Client: The target is glutaredoxin from Clostridia.

Target sequence: MVEITVFGSGDSRGHEGCNCGCGHAHSMREAAEVLKKALLEKFGDQVSFRYVDVFSEDIMDFPDVMKVMNQYRLPLTVLNGEPRFHGGLSFDKISAAVAELLGVV

Starting minibinder: PPAPPAAAYYANPDAEQEVRKPPEPNLSAFDRALITRTLRFNLRMLRRRRPASMSEEEWREVIAATEEGLRRQ

Structure prediction before any mutation:
Amino acid sequence: MVEITVFGSGDSRGHEGCNCGCGHAHSMREAAEVLKKALLEKFGDQVSFRYVDVFSEDIMDFPDVMKVMNQYRLPLTVLNGEPRFHGGLSFDKISAAVAELLGVV
Amino acid sequence: PPAPPAAAYYANPDAEQEVRKPPEPNLSAFDRALITRTLRFNLRMLRRRRPASMSEEEWREVIAATEEGLRRQ
Repeated sequence: MVEITVFGSGDSRGHEGCNCGCGHAHSMREAAEVLKKALLEKFGDQVSFRYVDVFSEDIMDFPDVMKVMNQYRLPLTVLNGEPRFHGGLSFDKISAAVAELLGVV
Repeated sequence: PPAPPAAAYYANPDAEQEVRKPPEPNLSAFDRALITRTLRFNLRMLRRRRPASMSEEEWREVIAATEEGLRRQ
């Protein structure tokens, strides 16, 4: 099983809501939820997924991440406790990394 | 109308980078501001009391790392 943890700012939607009718103003939390659904659909019980808001007490469960997170952009994707990606949430890149980890097992 | 950068996080694969590269010193003003806000929040919470999830040693280490991170901003 691969543990996927995404660190982001759930409240940092910006001011932008939906100001043009295009409906593209997603928070990091909303983007992570879309990613979670896609990853769970593809990998089922082979993965677990947790979104952690860096402005919540949940961040206190991750002292090792807190020590290094100033080095990375949000959102930060951590696989099996190791930071792997930052600055975006690409299903293709994360899915490929998860598949690689599962294939080694 | 231009999409805000924060709203593009999921759909922009060029924004996502592998962590193995050295820390990126040329972060955008937005990225630096968000990092700074995060560090300030973390430090405020850590200084209120030690989280139950951390030993005394971890707690002190995280505080020190957070303070150093703020100095680098």

Consultant: All structures and binding effects here are computed predictions, not experimental measurements.

Client: If E58W/A65D goes into the binder, is the predicted complex more or less stable?

Consultant: Less stable, so the starting design stays. In binder helix 3, E58 only grazes target P63, whereas tryptophan lies against P63, D64 and K67. Binder D65 turns alanine's packing on target K67 into a salt bridge. However, binder T38, M54 and V62 lose contact with target F55, P63 or M60, which may outweigh those gains.

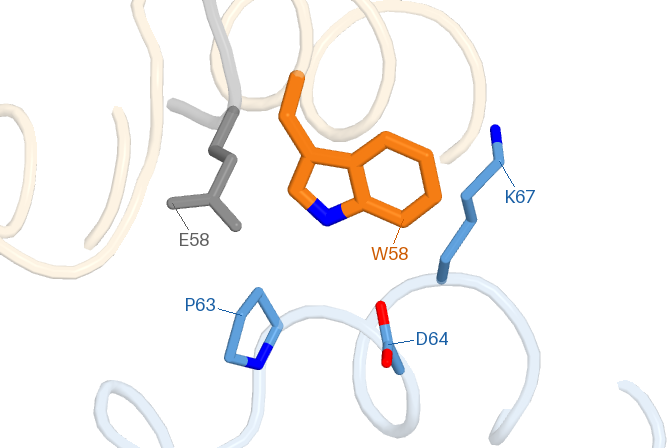
E58W beside target P63, D64 and K67, with the old side chain gray, the new one orange and target residues blue. Throughout, dashed lines are the polar contacts of just the one model drawn; some don't hold up in repeat predictions, and the text doesn't count them.

Client: Is the target predicted to be bound less tightly after A3P/E16Q/A52K?

Consultant: No, about equally tightly, and none is kept. Binder loop positions 3 and 52 make no lasting target contact either way. Glutamine at 16 adds a hydrogen bond to target L89's backbone but loses the one to K93, perhaps an even trade.

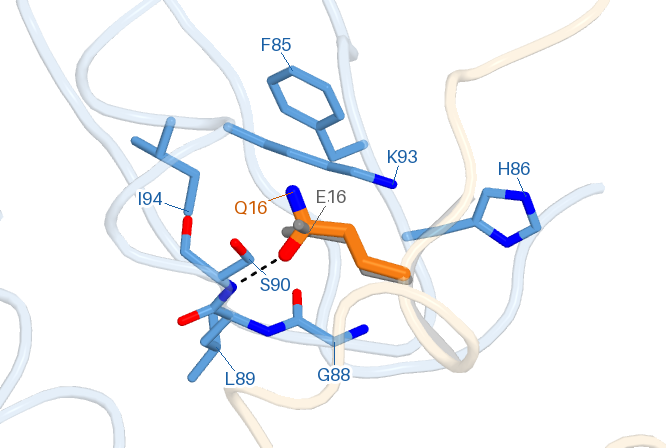
E16Q among target F85, G88, L89, S90 and K93.

Client: Briefly: Y10I/A15G/P51M and predicted binding?

Consultant: They impair it and are dropped. In binder helix 1, position 10 shifts from target L89 to G88. In the binder's loops, G15 loses alanine's backbone hydrogen bond to target R73, while M51 still meets target M60. Adding glycine and removing proline may loosen these loops, but the effects cannot be separated.

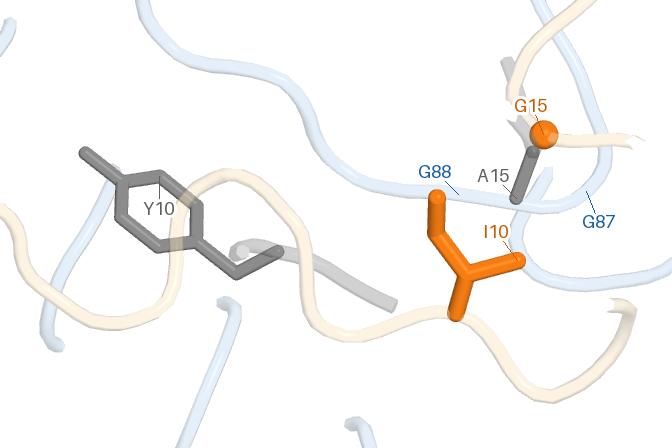
Y10I and A15G near target G87 and G88, with the old binder laid onto the new pose.

Client: In what direction, if any, does R37Q/L39F/E61G move modelled binding?

Consultant: Downward, so the set is rejected. In binder helix 2, Q37 still rests on target F55, and the larger F39 reaches target M69 as well as N70. The salt bridges from binder E61 to target K67 and binder D31 to target R73 disappear. Those losses may contribute, as may glycine's tendency to weaken a helix.

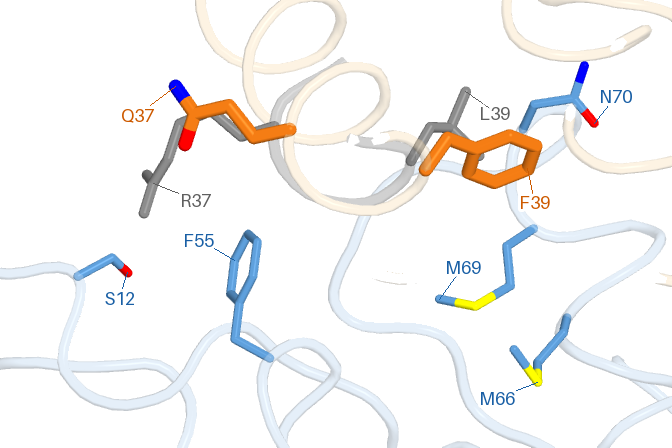
L39F and R37Q with target F55, M66, M69 and N70.

Client: With E16Q alone, is the computed complex more or less stable?

Consultant: About equally stable, so the starting design stands. Glutamine keeps glutamate's packing around the target's G88 to S90 loop, adds I94, and hydrogen-bonds to the backbone of L89 as well as S90. The negative charge appears dispensable.

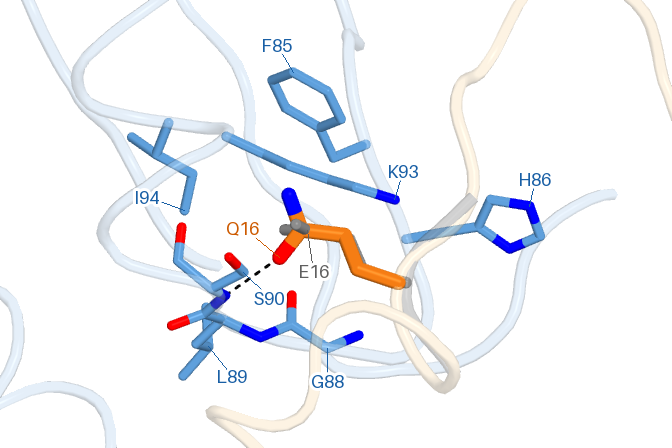
E16Q beside target F85, L89, S90 and I94.

Client: Should we expect looser binding after D31Y/M54L/A65W?

Consultant: Yes, looser binding is predicted, and none is kept. In binder helix 2, Y31 touches target R73 but cannot form aspartate's salt bridge. Binder loop residue L54 keeps target P63 and loses M60, while binder W65, like alanine, meets target K67. A weaker hold around target R73 and M60 could explain the drop.

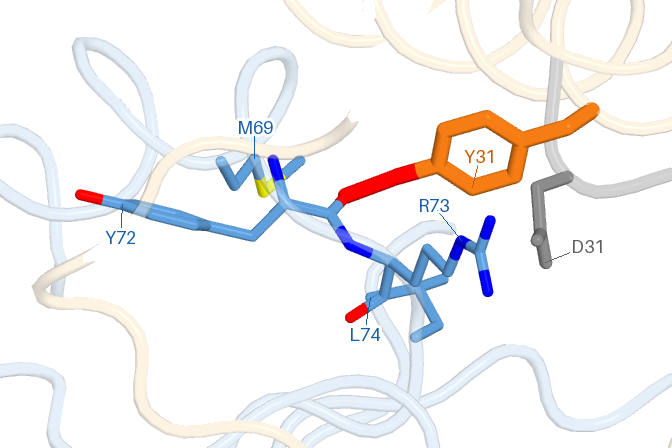
D31Y near target M69, Y72, R73 and L74.

Client: In brief, what is the predicted effect of V62R on binding?

Consultant: It impairs it, so valine stays. From binder helix 3, V62 nestles against target P63, M66 and K67; arginine retains only K67. The salt bridge from binder E61 goes too, as do the contacts of binder S53 and M54 with target M60. A long, positive side chain probably fits poorly on this largely nonpolar patch beside a lysine.

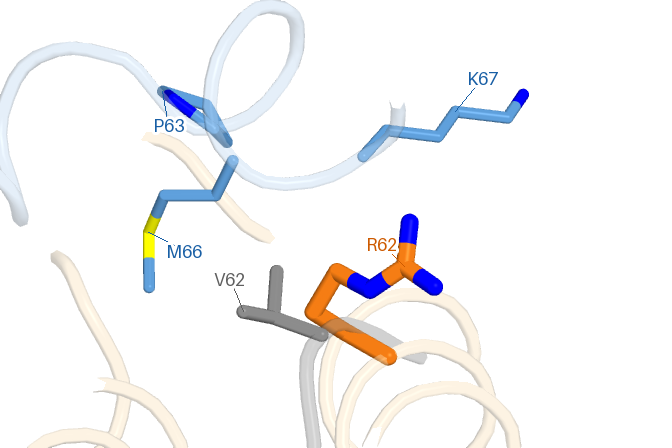
V62R with target P63, M66 and K67.

Client: Which way, if any, does E16Q/D31E/T38I move predicted binding?

Consultant: Upward, making this the best design so far. Binder Q16 keeps the hydrogen bond to target S90, and binder E31 preserves the salt bridge to target R73. In helix 2, I38 gives up threonine's contact with target M69 but offers V54 and F55 a fully nonpolar partner. E16Q alone changes little, which suggests the other substitutions matter, though neither is isolated.

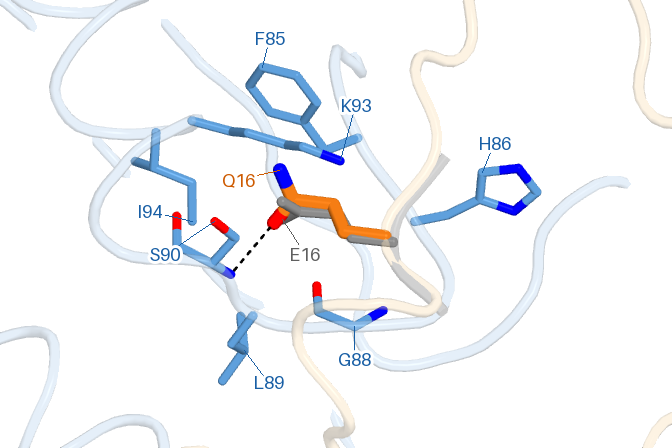
E16Q against target F85, G88, S90 and I94.

Client: If I38Y goes into that design, is the modelled complex more or less stable?

Consultant: More stable, and it is carried forward. Tyrosine keeps isoleucine's contacts with target V54 and F55, extends to M69 and L74, and hydrogen-bonds to the backbone of M69 and N70. Its ring probably fills this hydrophobic patch better, while its hydroxyl finds polar partners.

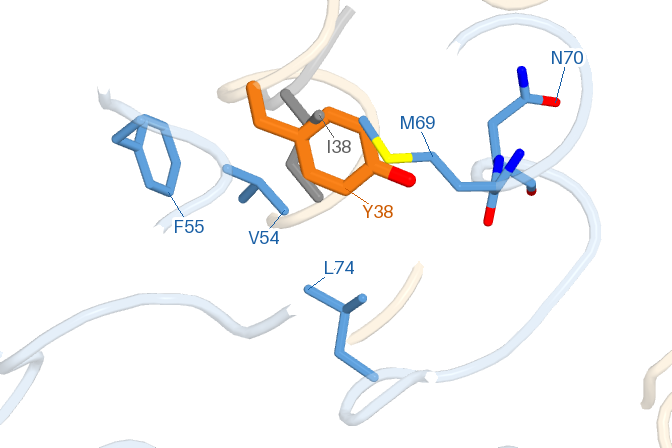
I38Y among target V54, F55, M69, N70 and L74.

Client: Is the target expected to be held less tightly after Q16I?

Consultant: No, about equally tightly, so glutamine stays. Isoleucine loses the hydrogen bond to target S90 but still covers F85, G88 and S90, exchanging I94 for L89 and K93. Nonpolar packing may make up for the missing bond.

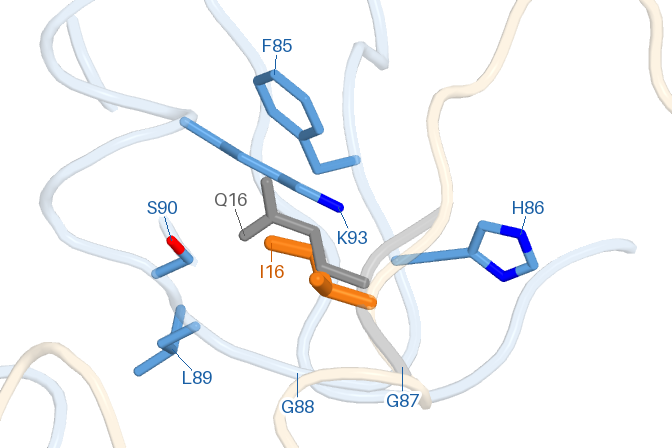
Q16I beside target F85, G88, L89, S90 and K93.

Client: Briefly: E61D and computed binding?

Consultant: No real effect, and it is not adopted. The shorter aspartate in binder helix 3 scarcely reaches target K67, and the salt bridge is lost. That bridge seems to contribute little, as is common for charge pairs exposed to water.

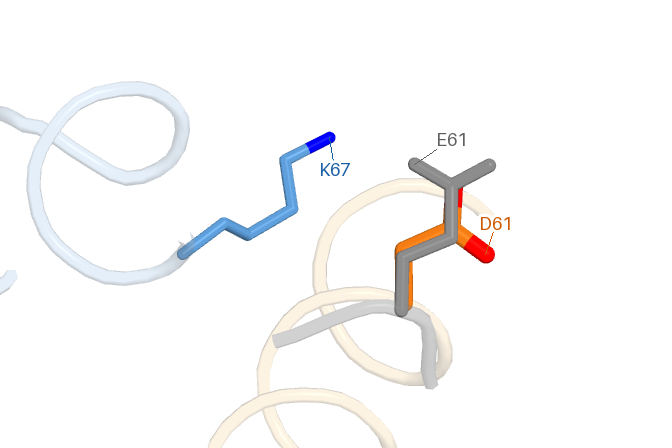
E61D near target K67.

Client: In what direction, if any, does Y38Q/S53F/E61K shift predicted affinity?

Consultant: Steeply downward, so all are discarded. Binder Q38 retains target V54 and F55 but loses M69, L74 and tyrosine's hydrogen bonds. Binder loop residue F53 trades serine's bond to the backbone of target M60 for packing on D61 and P63. Binder K61 cannot pair with target K67. Losing tyrosine plausibly matters, but this round does not isolate it.

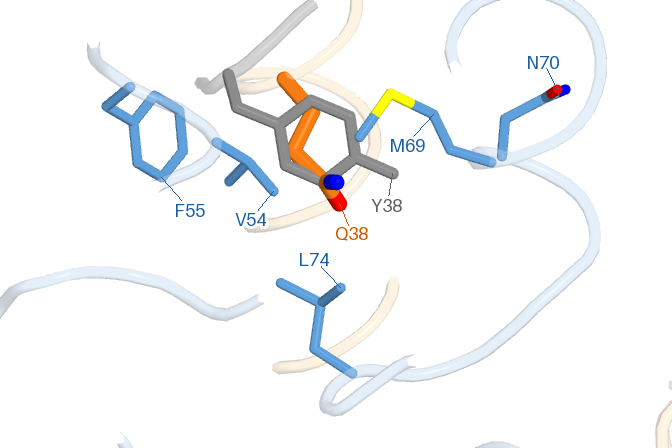
Y38Q with target V54, F55, M69, N70 and L74.

Client: Does Q17H make the predicted complex more or less stable?

Consultant: It is about equally stable, and glutamine remains. In this binder loop, histidine loses the side-chain hydrogen bond to target H86 but preserves the bond between their backbones. That main-chain pairing may be the more important part.

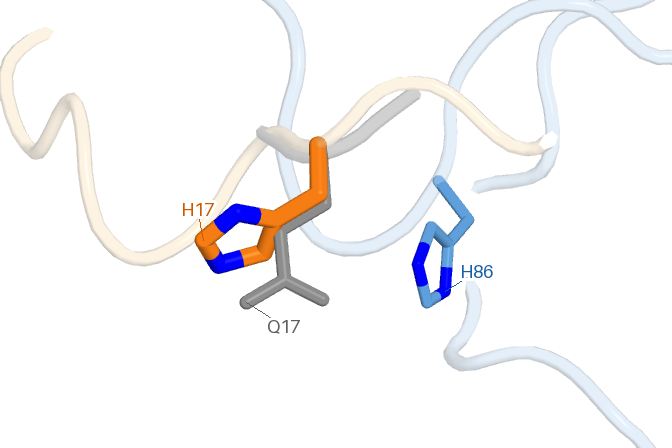
Q17H beside target H86.

Client: Is modelled binding less tight after L39E/E58K/G69P?

Consultant: Yes, less tight, so none is retained. Binder E39 replaces leucine's packing on target N70 with a hydrogen bond. Binder K58 gains a salt bridge to target D64 but sits near the similarly positive K67. Binder position 69 only brushes target N70 either way. Charge repulsion, lost packing or proline straining helix 3 could each be responsible.

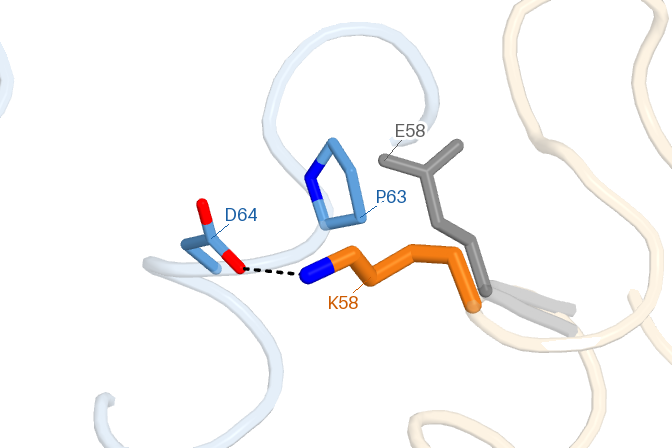
E58K near target P63 and D64.

Client: In short, what does P51I do to predicted binding?

Consultant: It impairs it, so proline stays. Both side chains rest on target M60, and the contacts do not explain the difference. Proline's rigidity may help shape this binder loop.

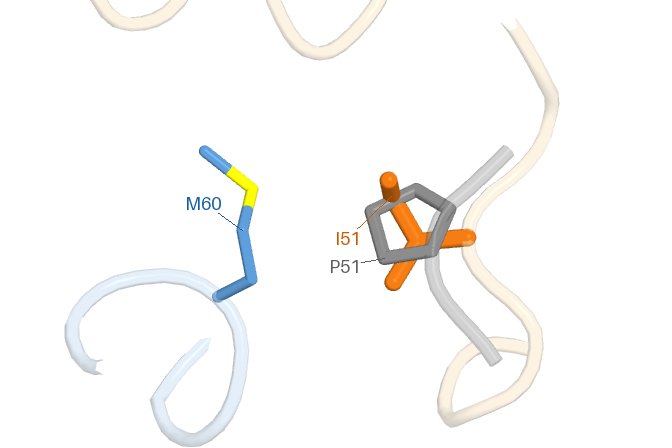
P51I against target M60.

Client: Where, if anywhere, does E31D/N42H move computed binding?

Consultant: Upward, and this becomes the best design so far. In binder helix 2, H42 keeps asparagine's contact with target M66, adds I59 and hydrogen-bonds to the backbone of V54. Binder position 31, aspartate again, touches target R73 without a salt bridge. Histidine's ability to both pack and bond is a plausible cause, though the substitutions are not tested separately.

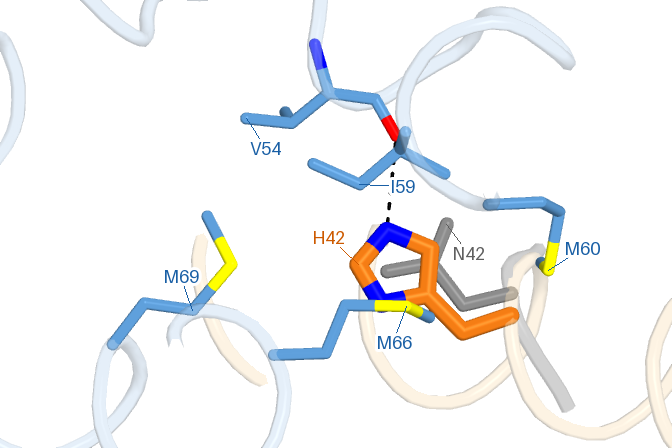
N42H among target V54, I59 and M66.

Client: With Y38T in the binder, is the complex expected to be more or less stable?

Consultant: Far less stable, so tyrosine stays. Threonine, the starting residue, still meets target V54 and F55 but loses M69, L74 and the hydrogen bond to M69's backbone. This single substitution supports the idea that tyrosine's reach and hydroxyl anchor helix 2.

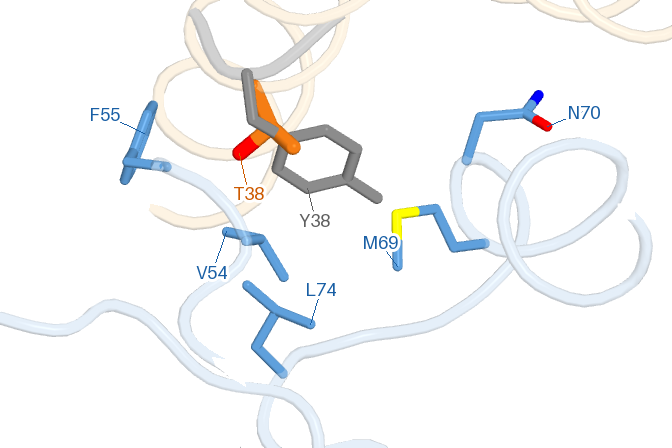
Y38T with target V54, F55, M69, N70 and L74.

Client: Is the target bound less tightly in the prediction for Y10L/L34V?

Consultant: No, about equally tightly, and neither is kept. In binder helix 1, Y10 lies against target S27, M28, A31 and P75 and pairs with L89's backbone; leucine meets A31 and V34 instead. In helix 2, the smaller valine largely withdraws from target S9, F55 and L74. New contacts from binder A6 and Y9 may compensate.

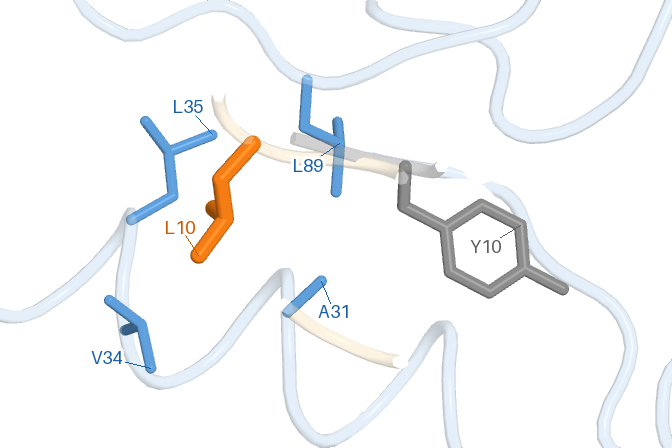
Y10L near target A31, V34, L35 and L89, with the old binder laid onto the new pose.

Client: Which design is best overall?

Consultant: The one carrying E16Q/T38Y/N42H relative to the start, which it far surpasses in predicted binding.

Its sequence: PPAPPAAAYYANPDAQQEVRKPPEPNLSAFDRALITRYLRFHLRMLRRRRPASMSEEEWREVIAATEEGLRRQ

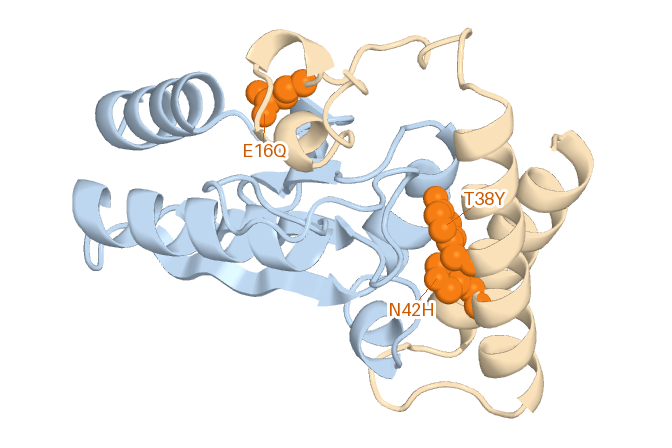
The whole final complex, with the target pale blue, the binder pale orange and the E16Q/T38Y/N42H side chains as orange spheres.

Client: What does this target want from a binder?

Consultant: The predictions most clearly favor tyrosine at binder position 38, spanning target V54, F55, M69 and L74 and hydrogen-bonding to the backbone. Histidine at binder 42 also appears suitable, though it arrives alongside another substitution. Around target M60, P63 and M66, they favor keeping the binder's rigid P51 and compact, nonpolar V62.

The binder's loop residues Q17 and V19 pair with the backbone of target H86 and R84. Side chains nearby have some freedom: glutamate, glutamine or isoleucine serves at binder 16, and glutamine or histidine at 17. The salt bridge from binder 61 appears optional.

The predictions disfavor shrinking binder Y38, or placing arginine at 62 or isoleucine at 51. More tentatively, since the evidence comes from combined substitutions, they argue against introducing glycine or proline into helix 3 or disturbing the binder loop that holds target M60.